# Lab Notebook: A Nanobody for the Acidic, Greasy Face of a Bacterial Nucleotidyltransferase-Domain Protein

The target was a polymerase nucleotidyl transferase domain-containing protein from Bacteria, perhaps only one domain of it. The binder was a nanobody. All structures and outcomes here were computed, not measured: they are what a structure prediction model expects, and real binding may differ.

Target sequence: MNKAIIDEAAAVLKSVLTDEFGDGIELTMFGSAVRGTYDRESDIDILVLLPFEPTTNIEETIFGIAFDIELKYNIVFGLIVYSGRFWNSELAATMPLHRNIEREGARI

Starting nanobody sequence: QVQLVESGGGLVQPGGRLRLSCAASGFTKPLGYAQWYRQSPGTERELVAAISGRGYFIDYGDSVKGRFTISRDNAKTTVYLEMNSLKPEDTATYYCSAFEGTDIYWGRGTQVTVSS

The two are predicted to dock like this:
Amino acid sequence: MNKAIIDEAAAVLKSVLTDEFGDGIELTMFGSAVRGTYDRESDIDILVLLPFEPTTNIEETIFGIAFDIELKYNIVFGLIVYSGRFWNSELAATMPLHRNIEREGARI
Amino acid sequence: QVQLVESGGGLVQPGGRLRLSCAASGFTKPLGYAQWYRQSPGTERELVAAISGRGYFIDYGDSVKGRFTISRDNAKTTVYLEMNSLKPEDTATYYCSAFEGTDIYWGRGTQVTVSS
Repeated sequence: MNKAIIDEAAAVLKSVLTDEFGDGIELTMFGSAVRGTYDRESDIDILVLLPFEPTTNIEETIFGIAFDIELKYNIVFGLIVYSGRFWNSELAATMPLHRNIEREGARI
Repeated sequence: QVQLVESGGGLVQPGGRLRLSCAASGFTKPLGYAQWYRQSPGTERELVAAISGRGYFIDYGDSVKGRFTISRDNAKTTVYLEMNSLKPEDTATYYCSAFEGTDIYWGRGTQVTVSS
């Protein structure tokens, strides 16, 4: 799996989710894909921030869209979905995941 | 100027039908996630239906499921709510909403009254 395929798949994901949910959505890649330590078995970790509160049905829709892209590019996404309001809260700022993404994340 | 304009409301008898339209203008990007809400005096605004930009996601409030249908025509930048088997309990002001960026915009509403 190479960086060009990862970048293309992430860009397609952003394009489709933007069409569905508007340009207020934010995607940030993190983990091994950003550090360049990925291999064929690695997930492509992406944080998805919505401008509204995600429901279970909305999350399932996002995972379904991602699955179609996974099949096309032969990759696996690791998606985490939050609202921007929650992600920018004081509570979220105490999470280890939040600190890791703020330190190493790459906006898509 | 971003605007959402609802139309199609009116007075109808129980069991009747109406079709609401929400026309969007002034948005700098294609209209994505859009919603219909309603509110009666003395109550909280409630979700009626929601649709995503390509329609992969559609949802309905429990009280209208099976009777109402949300749809969209992206070439006209318009979202619709087809309302069938109307009941007096459906009497409300109906609002459409949509996002540009992280900002939510609301229409001024259209009145639906279901009465004998």

Residues are numbered sequentially along each chain, not by an antibody scheme.

The site posed a mixed chemical problem. The target's D19, E20 and D23 made it acidic, while its V16, F21, P51, F52, I58 and I65 offered greasy surface close by. A binder had to satisfy both. In the starting model, the nanobody's K29 formed a salt bridge with target D23, its second loop (CDR2, positions 52 to 59 here) ran along target E20, and its F99 and T102 in the third loop (CDR3) met target F52 and P51. Each design below was compared with the working design, meaning the best one so far.

## Y to I at position 56

Upon substitution of Y to I at position 56, in CDR2, the complex with the target was predicted to form more readily, and this became the working design. Y56 had rested against target V16, E20 and I65. I56 gave up V16 but kept E20, I65 and the backbone hydrogen bond to E20, while the binder's D59 gained a hydrogen bond to target N57. A compact greasy side chain probably suited the spot beside I65.

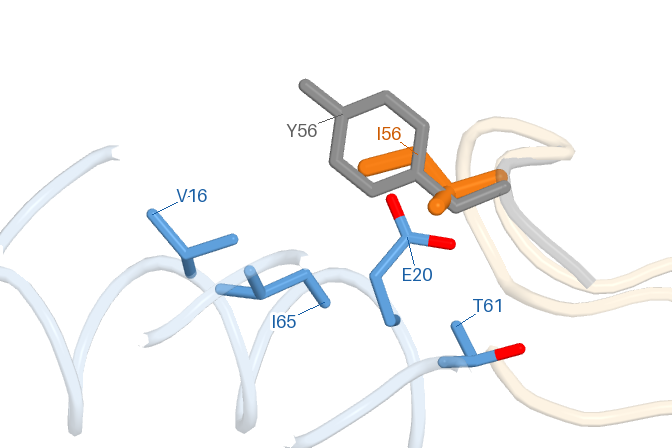
Y to I at position 56, with the old side chain in gray, the new one in orange and target residues V16, E20, T61 and I65 in blue. Only one of the repeated predictions is pictured each time, with dashes for its possible hydrogen bonds; the discussion ignores those that don't recur across predictions.

## R to Y at position 54

The binder bearing R to Y at position 54, in CDR2, was predicted to underperform the working design by a wide margin, so the design was dropped. R54 had formed salt bridges with target D19 and E20. With Y54 the model settled on no reliable placement, so there were no new contacts to compare. Loss of the charged side chain in this polar spot may have contributed.

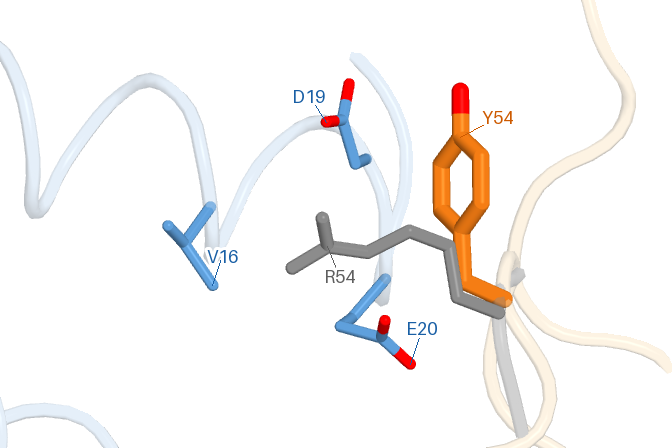
R to Y at position 54, laid onto the earlier design's pose, with target residues V16, D19 and E20.

## G to D at position 53

G to D at position 53 was predicted to render the binder far less potent at binding the target than the working design, which stayed in place. G53, in CDR2, had shared a backbone-to-backbone hydrogen bond with target E20. The variant had no trustworthy modelled interface. A likely reason is charge: D53 brought a negative side chain towards a target surface already carrying D19 and E20.

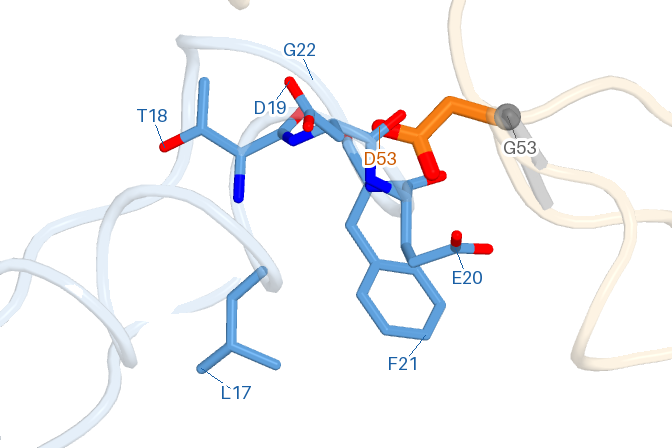
G to D at position 53, laid onto the earlier design's pose, with target residues L17, T18, D19, E20, F21 and G22.

## Y to K at position 33, with G to S at position 101

Next to the working design, the variant with Y to K at position 33 and G to S at position 101 was predicted to bind the target much worse, and it was not kept. Y33, in the first loop (CDR1), had lain against target F21 and F52; G101, in CDR3, had made a backbone hydrogen bond to target D23. Neither new residue could be placed with confidence. A charged K facing two aromatic rings seems a poor match, but the two substitutions were never separated.

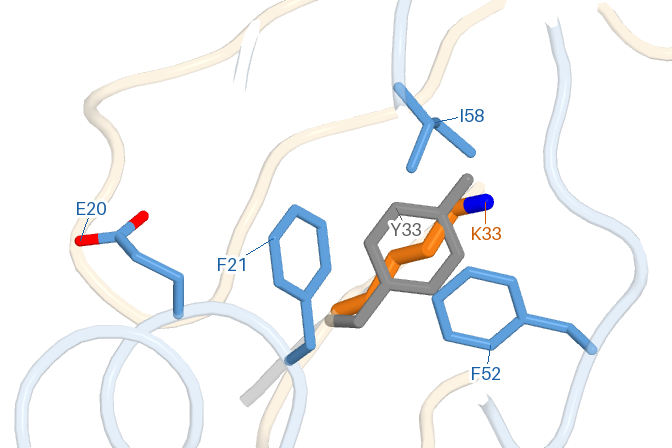
Y to K at position 33, laid onto the earlier design's pose, with target residues E20, F21, F52 and I58.

## F to Y at position 57

Upon substitution of F to Y at position 57, in CDR2, the complex was predicted to form less readily, and the working design stood. F57 had touched target F21, N57, I58 and T61. Y57 kept all but F21. The added hydroxyl made the side chain more polar, which may have suited this largely greasy contact less well.

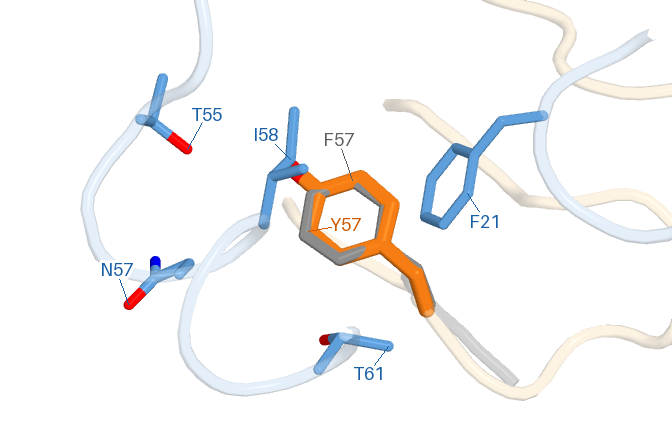
F to Y at position 57, with target residues F21, T55, N57, I58 and T61.

## I to L at position 56

The binder bearing I to L at position 56 was predicted to perform about like the working design, which was retained. L56 kept every contact of I56: the backbone hydrogen bond to target E20 and the side-chain contacts with E20 and I65. The two side chains are similar in size and equally greasy, which probably explains the near tie.

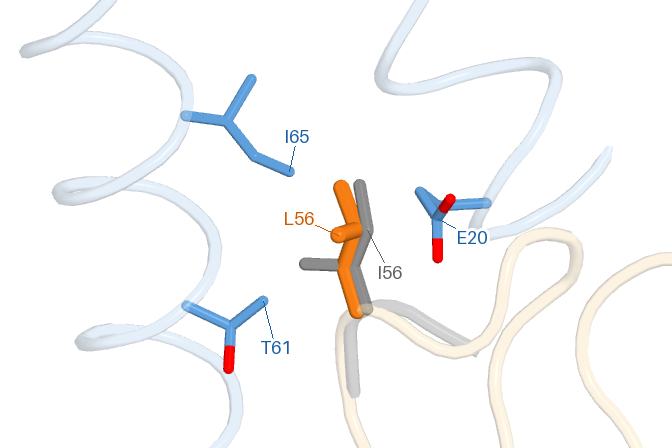
I to L at position 56, with target residues E20, T61 and I65.

## G to N at position 53, with F to W at position 57

G to N at position 53 together with F to W at position 57 was predicted to render the binder far less potent at binding the target than the working design, and the pair was rejected. G53 had offered its backbone to target E20, and F57 had covered target F21, N57, I58 and T61. The model gave no dependable pose for the pair. Both new side chains were larger than the old, but the blame cannot be divided between them.

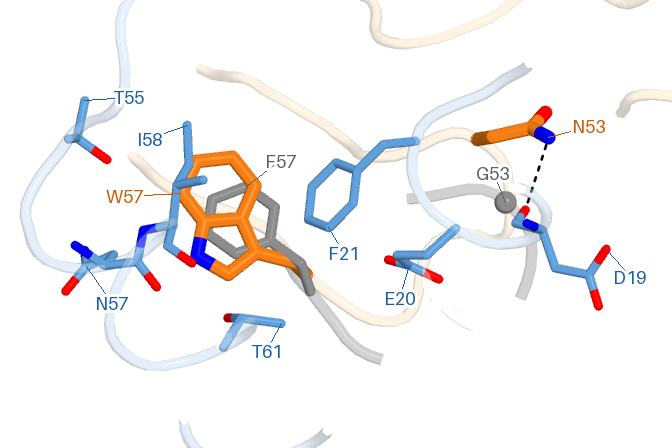
G to N at position 53 and F to W at position 57, with target residues D19, E20, F21, T55, N57, I58 and T61.

## I to R at position 56

Next to the working design, the variant with I to R at position 56 was predicted to bind the target much worse, so I56 remained. I56 had sat against target E20 and I65. R56 might have been expected to welcome acidic E20, yet no convincing interface was modelled. Putting a charged chain where a greasy one had met I65 is a plausible cause.

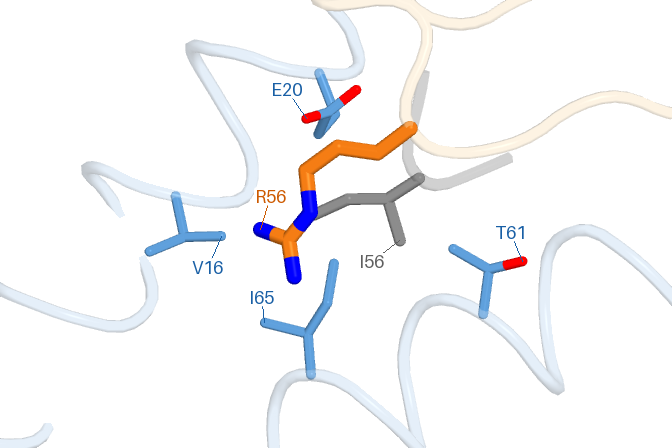
I to R at position 56, with target residues V16, E20, T61 and I65.

## R to E at position 54

Upon substitution of R to E at position 54, the complex was predicted to form about as readily, and the working design was left unchanged. E54 lost the salt bridges to target D19 and E20, but kept the backbone hydrogen bond to E20 and some side-chain contact with it. The contacts do not explain why a negative charge was tolerated here. The salt bridges may simply have added little to the prediction.

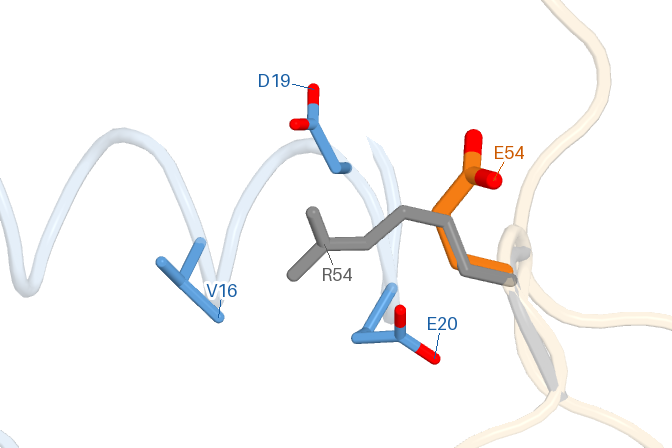
R to E at position 54, with target residues V16, D19 and E20.

## R to G at position 54

The binder bearing R to G at position 54 was predicted to underperform the working design, and R54 was kept. G54 retained the backbone hydrogen bond to target E20, and neighboring G55 gained one too, but the side-chain contacts were gone. Losing the side chain altogether probably cost more than those backbone bonds returned.

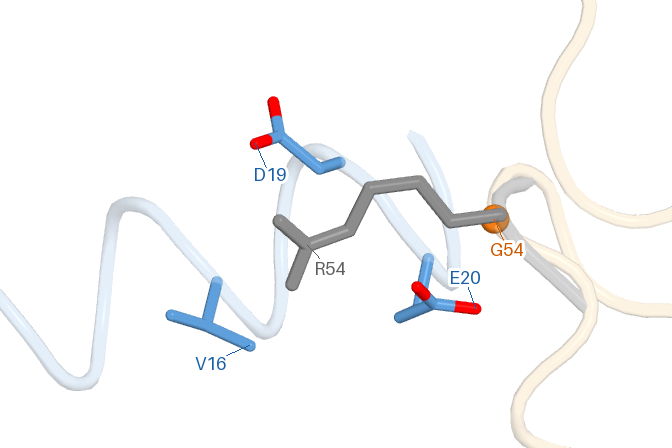
R to G at position 54, with target residues V16, D19 and E20.

## S to T at position 52

S to T at position 52, in CDR2, was predicted to render the binder about equally potent at binding the target, so the working design did not change. T52 kept the hydrogen bond to target E20 and also touched F21. Elsewhere, the binder's Y33 reached target I58 and its T102 reached G24, while D59 lost its hydrogen bond to N57. These gains and losses may roughly have cancelled.

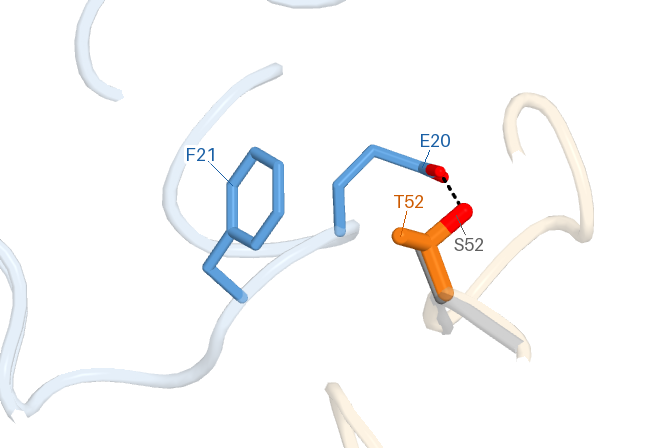
S to T at position 52, with target residues E20 and F21.

## S to G at position 52, with F to Y at position 99

Next to the working design, the variant with S to G at position 52 and F to Y at position 99 was predicted to bind the target better, and it became the new working design. G52 gave up the hydrogen bond to target E20 and kept only slight contact. Y99 still covered target P51 and F52, as F99 had. Meanwhile the binder's G55 and F57 gained backbone hydrogen bonds to E20, and R54 reached V16. A resettled CDR2 may have helped, but neither substitution can be credited alone.

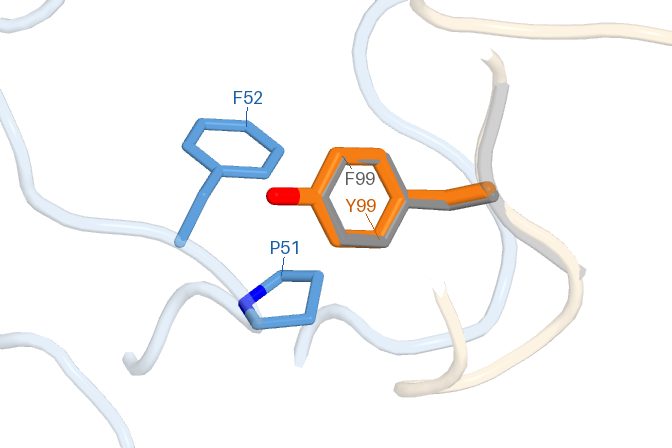
F to Y at position 99, with target residues P51 and F52.

## G to R at position 53

Upon substitution of G to R at position 53, the complex was predicted to form about as readily, and the working design was kept. R53 gained a salt bridge with target D19 and preserved the backbone-to-backbone bond with E20. In exchange, R54 lost V16, G55 lost its backbone bond to E20, and F57 lost its contact with E20. The new charge attraction was probably offset by those losses.

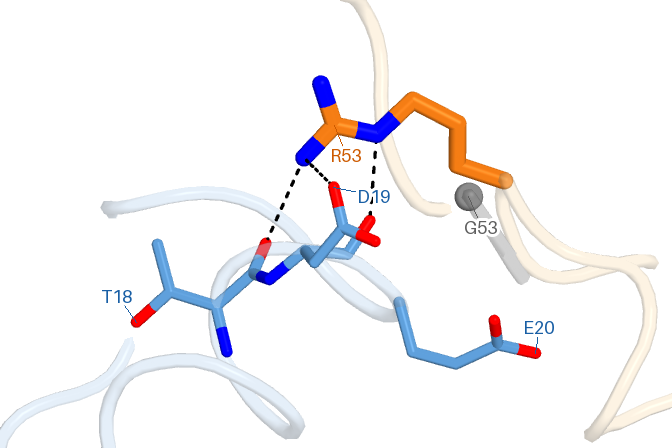
G to R at position 53, with target residues T18, D19 and E20.

## Y to L at position 33

The binder bearing Y to L at position 33 was predicted to outperform the working design, and it took that place. L33 kept the backbone-to-backbone hydrogen bond with target E20 and the contact with F52, but gave up F21. The contacts alone do not account for the gain. A smaller, wholly greasy side chain may simply have suited F52 better.

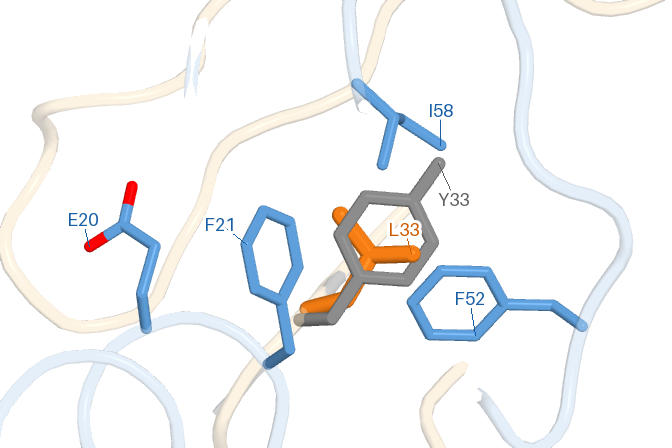
Y to L at position 33, with target residues E20, F21, F52 and I58.

## G to N at position 32, with T to L at position 102

G to N at position 32 together with T to L at position 102 was predicted to render the binder less potent at binding the target than the working design, which stayed. N32, in CDR1, settled against target F21 and G22, and L102, in CDR3, added G24 to its contact with P51. However, G55 lost its backbone bond to E20 and Y99 lost P51. Those losses may have outweighed the gains, though the pair leaves each substitution's share unknown.

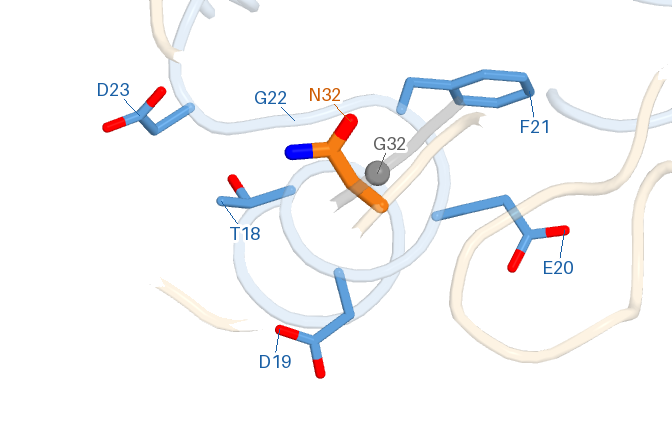
G to N at position 32, with target residues T18, D19, E20, F21, G22 and D23.

## F to V at position 57

Next to the working design, the variant with F to V at position 57 was predicted to bind the target worse, and F57 was retained. V57 kept its backbone hydrogen bond to target E20 and its contacts with E20, F21, I58 and T61, but lost N57. G53 also lost one of its hydrogen bonds to E20. The smaller side chain probably covered less of the surface.

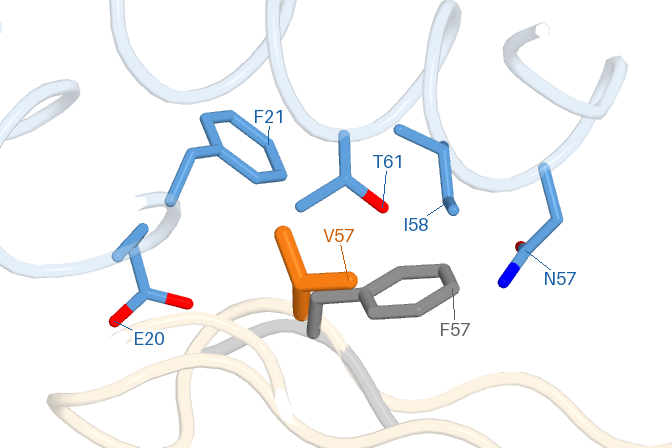
F to V at position 57, with target residues E20, F21, N57, I58 and T61.

## The final design

The best design overall was the one completed by Y to L at position 33. It also carried Y to I at 56, S to G at 52 and F to Y at 99, and was predicted to bind far better than the starting nanobody.

Final nanobody sequence: QVQLVESGGGLVQPGGRLRLSCAASGFTKPLGLAQWYRQSPGTERELVAAIGGRGIFIDYGDSVKGRFTISRDNAKTTVYLEMNSLKPEDTATYYCSAYEGTDIYWGRGTQVTVSS

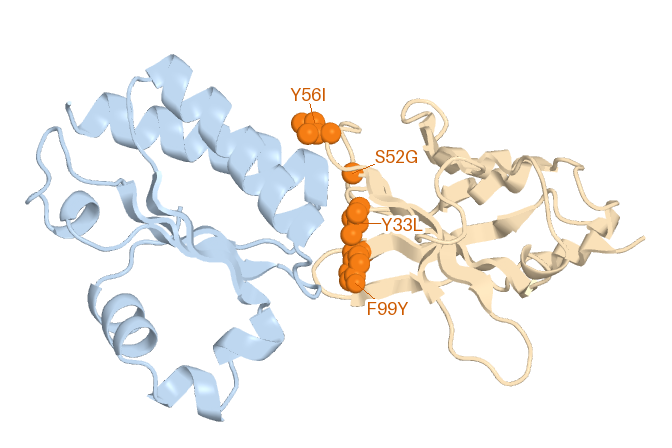
The whole final complex, with the target in pale blue, the binder in pale orange and the side chains that differ from the start as orange spheres.

## What this target wants from a binder

The predictions favored a CDR2 that keeps its backbone bonded to target E20 while its side chains sort by character. Position 56 called for a medium-sized greasy chain: I and L did equally well, Y less well, and R very badly. Position 57 called for F, since both Y and V weakened the prediction; W failed only alongside a change at 53.

At position 54, R and E scored alike, G was worse and Y far worse, so a charged side chain seemed to matter more than its sign. At position 53, G and R were comparable, but D was best avoided near the target's acids. N there remains unresolved.

In CDR1, L at position 33 was favored over Y against target F52; K there looked risky, though it was tried only with a change at 101. In CDR3, an aromatic residue at position 99 suited target P51 and F52, but whether Y beats F is unsettled, as is the value of G at 52. K29, paired with target D23, was never varied, so keeping it is the cautious choice.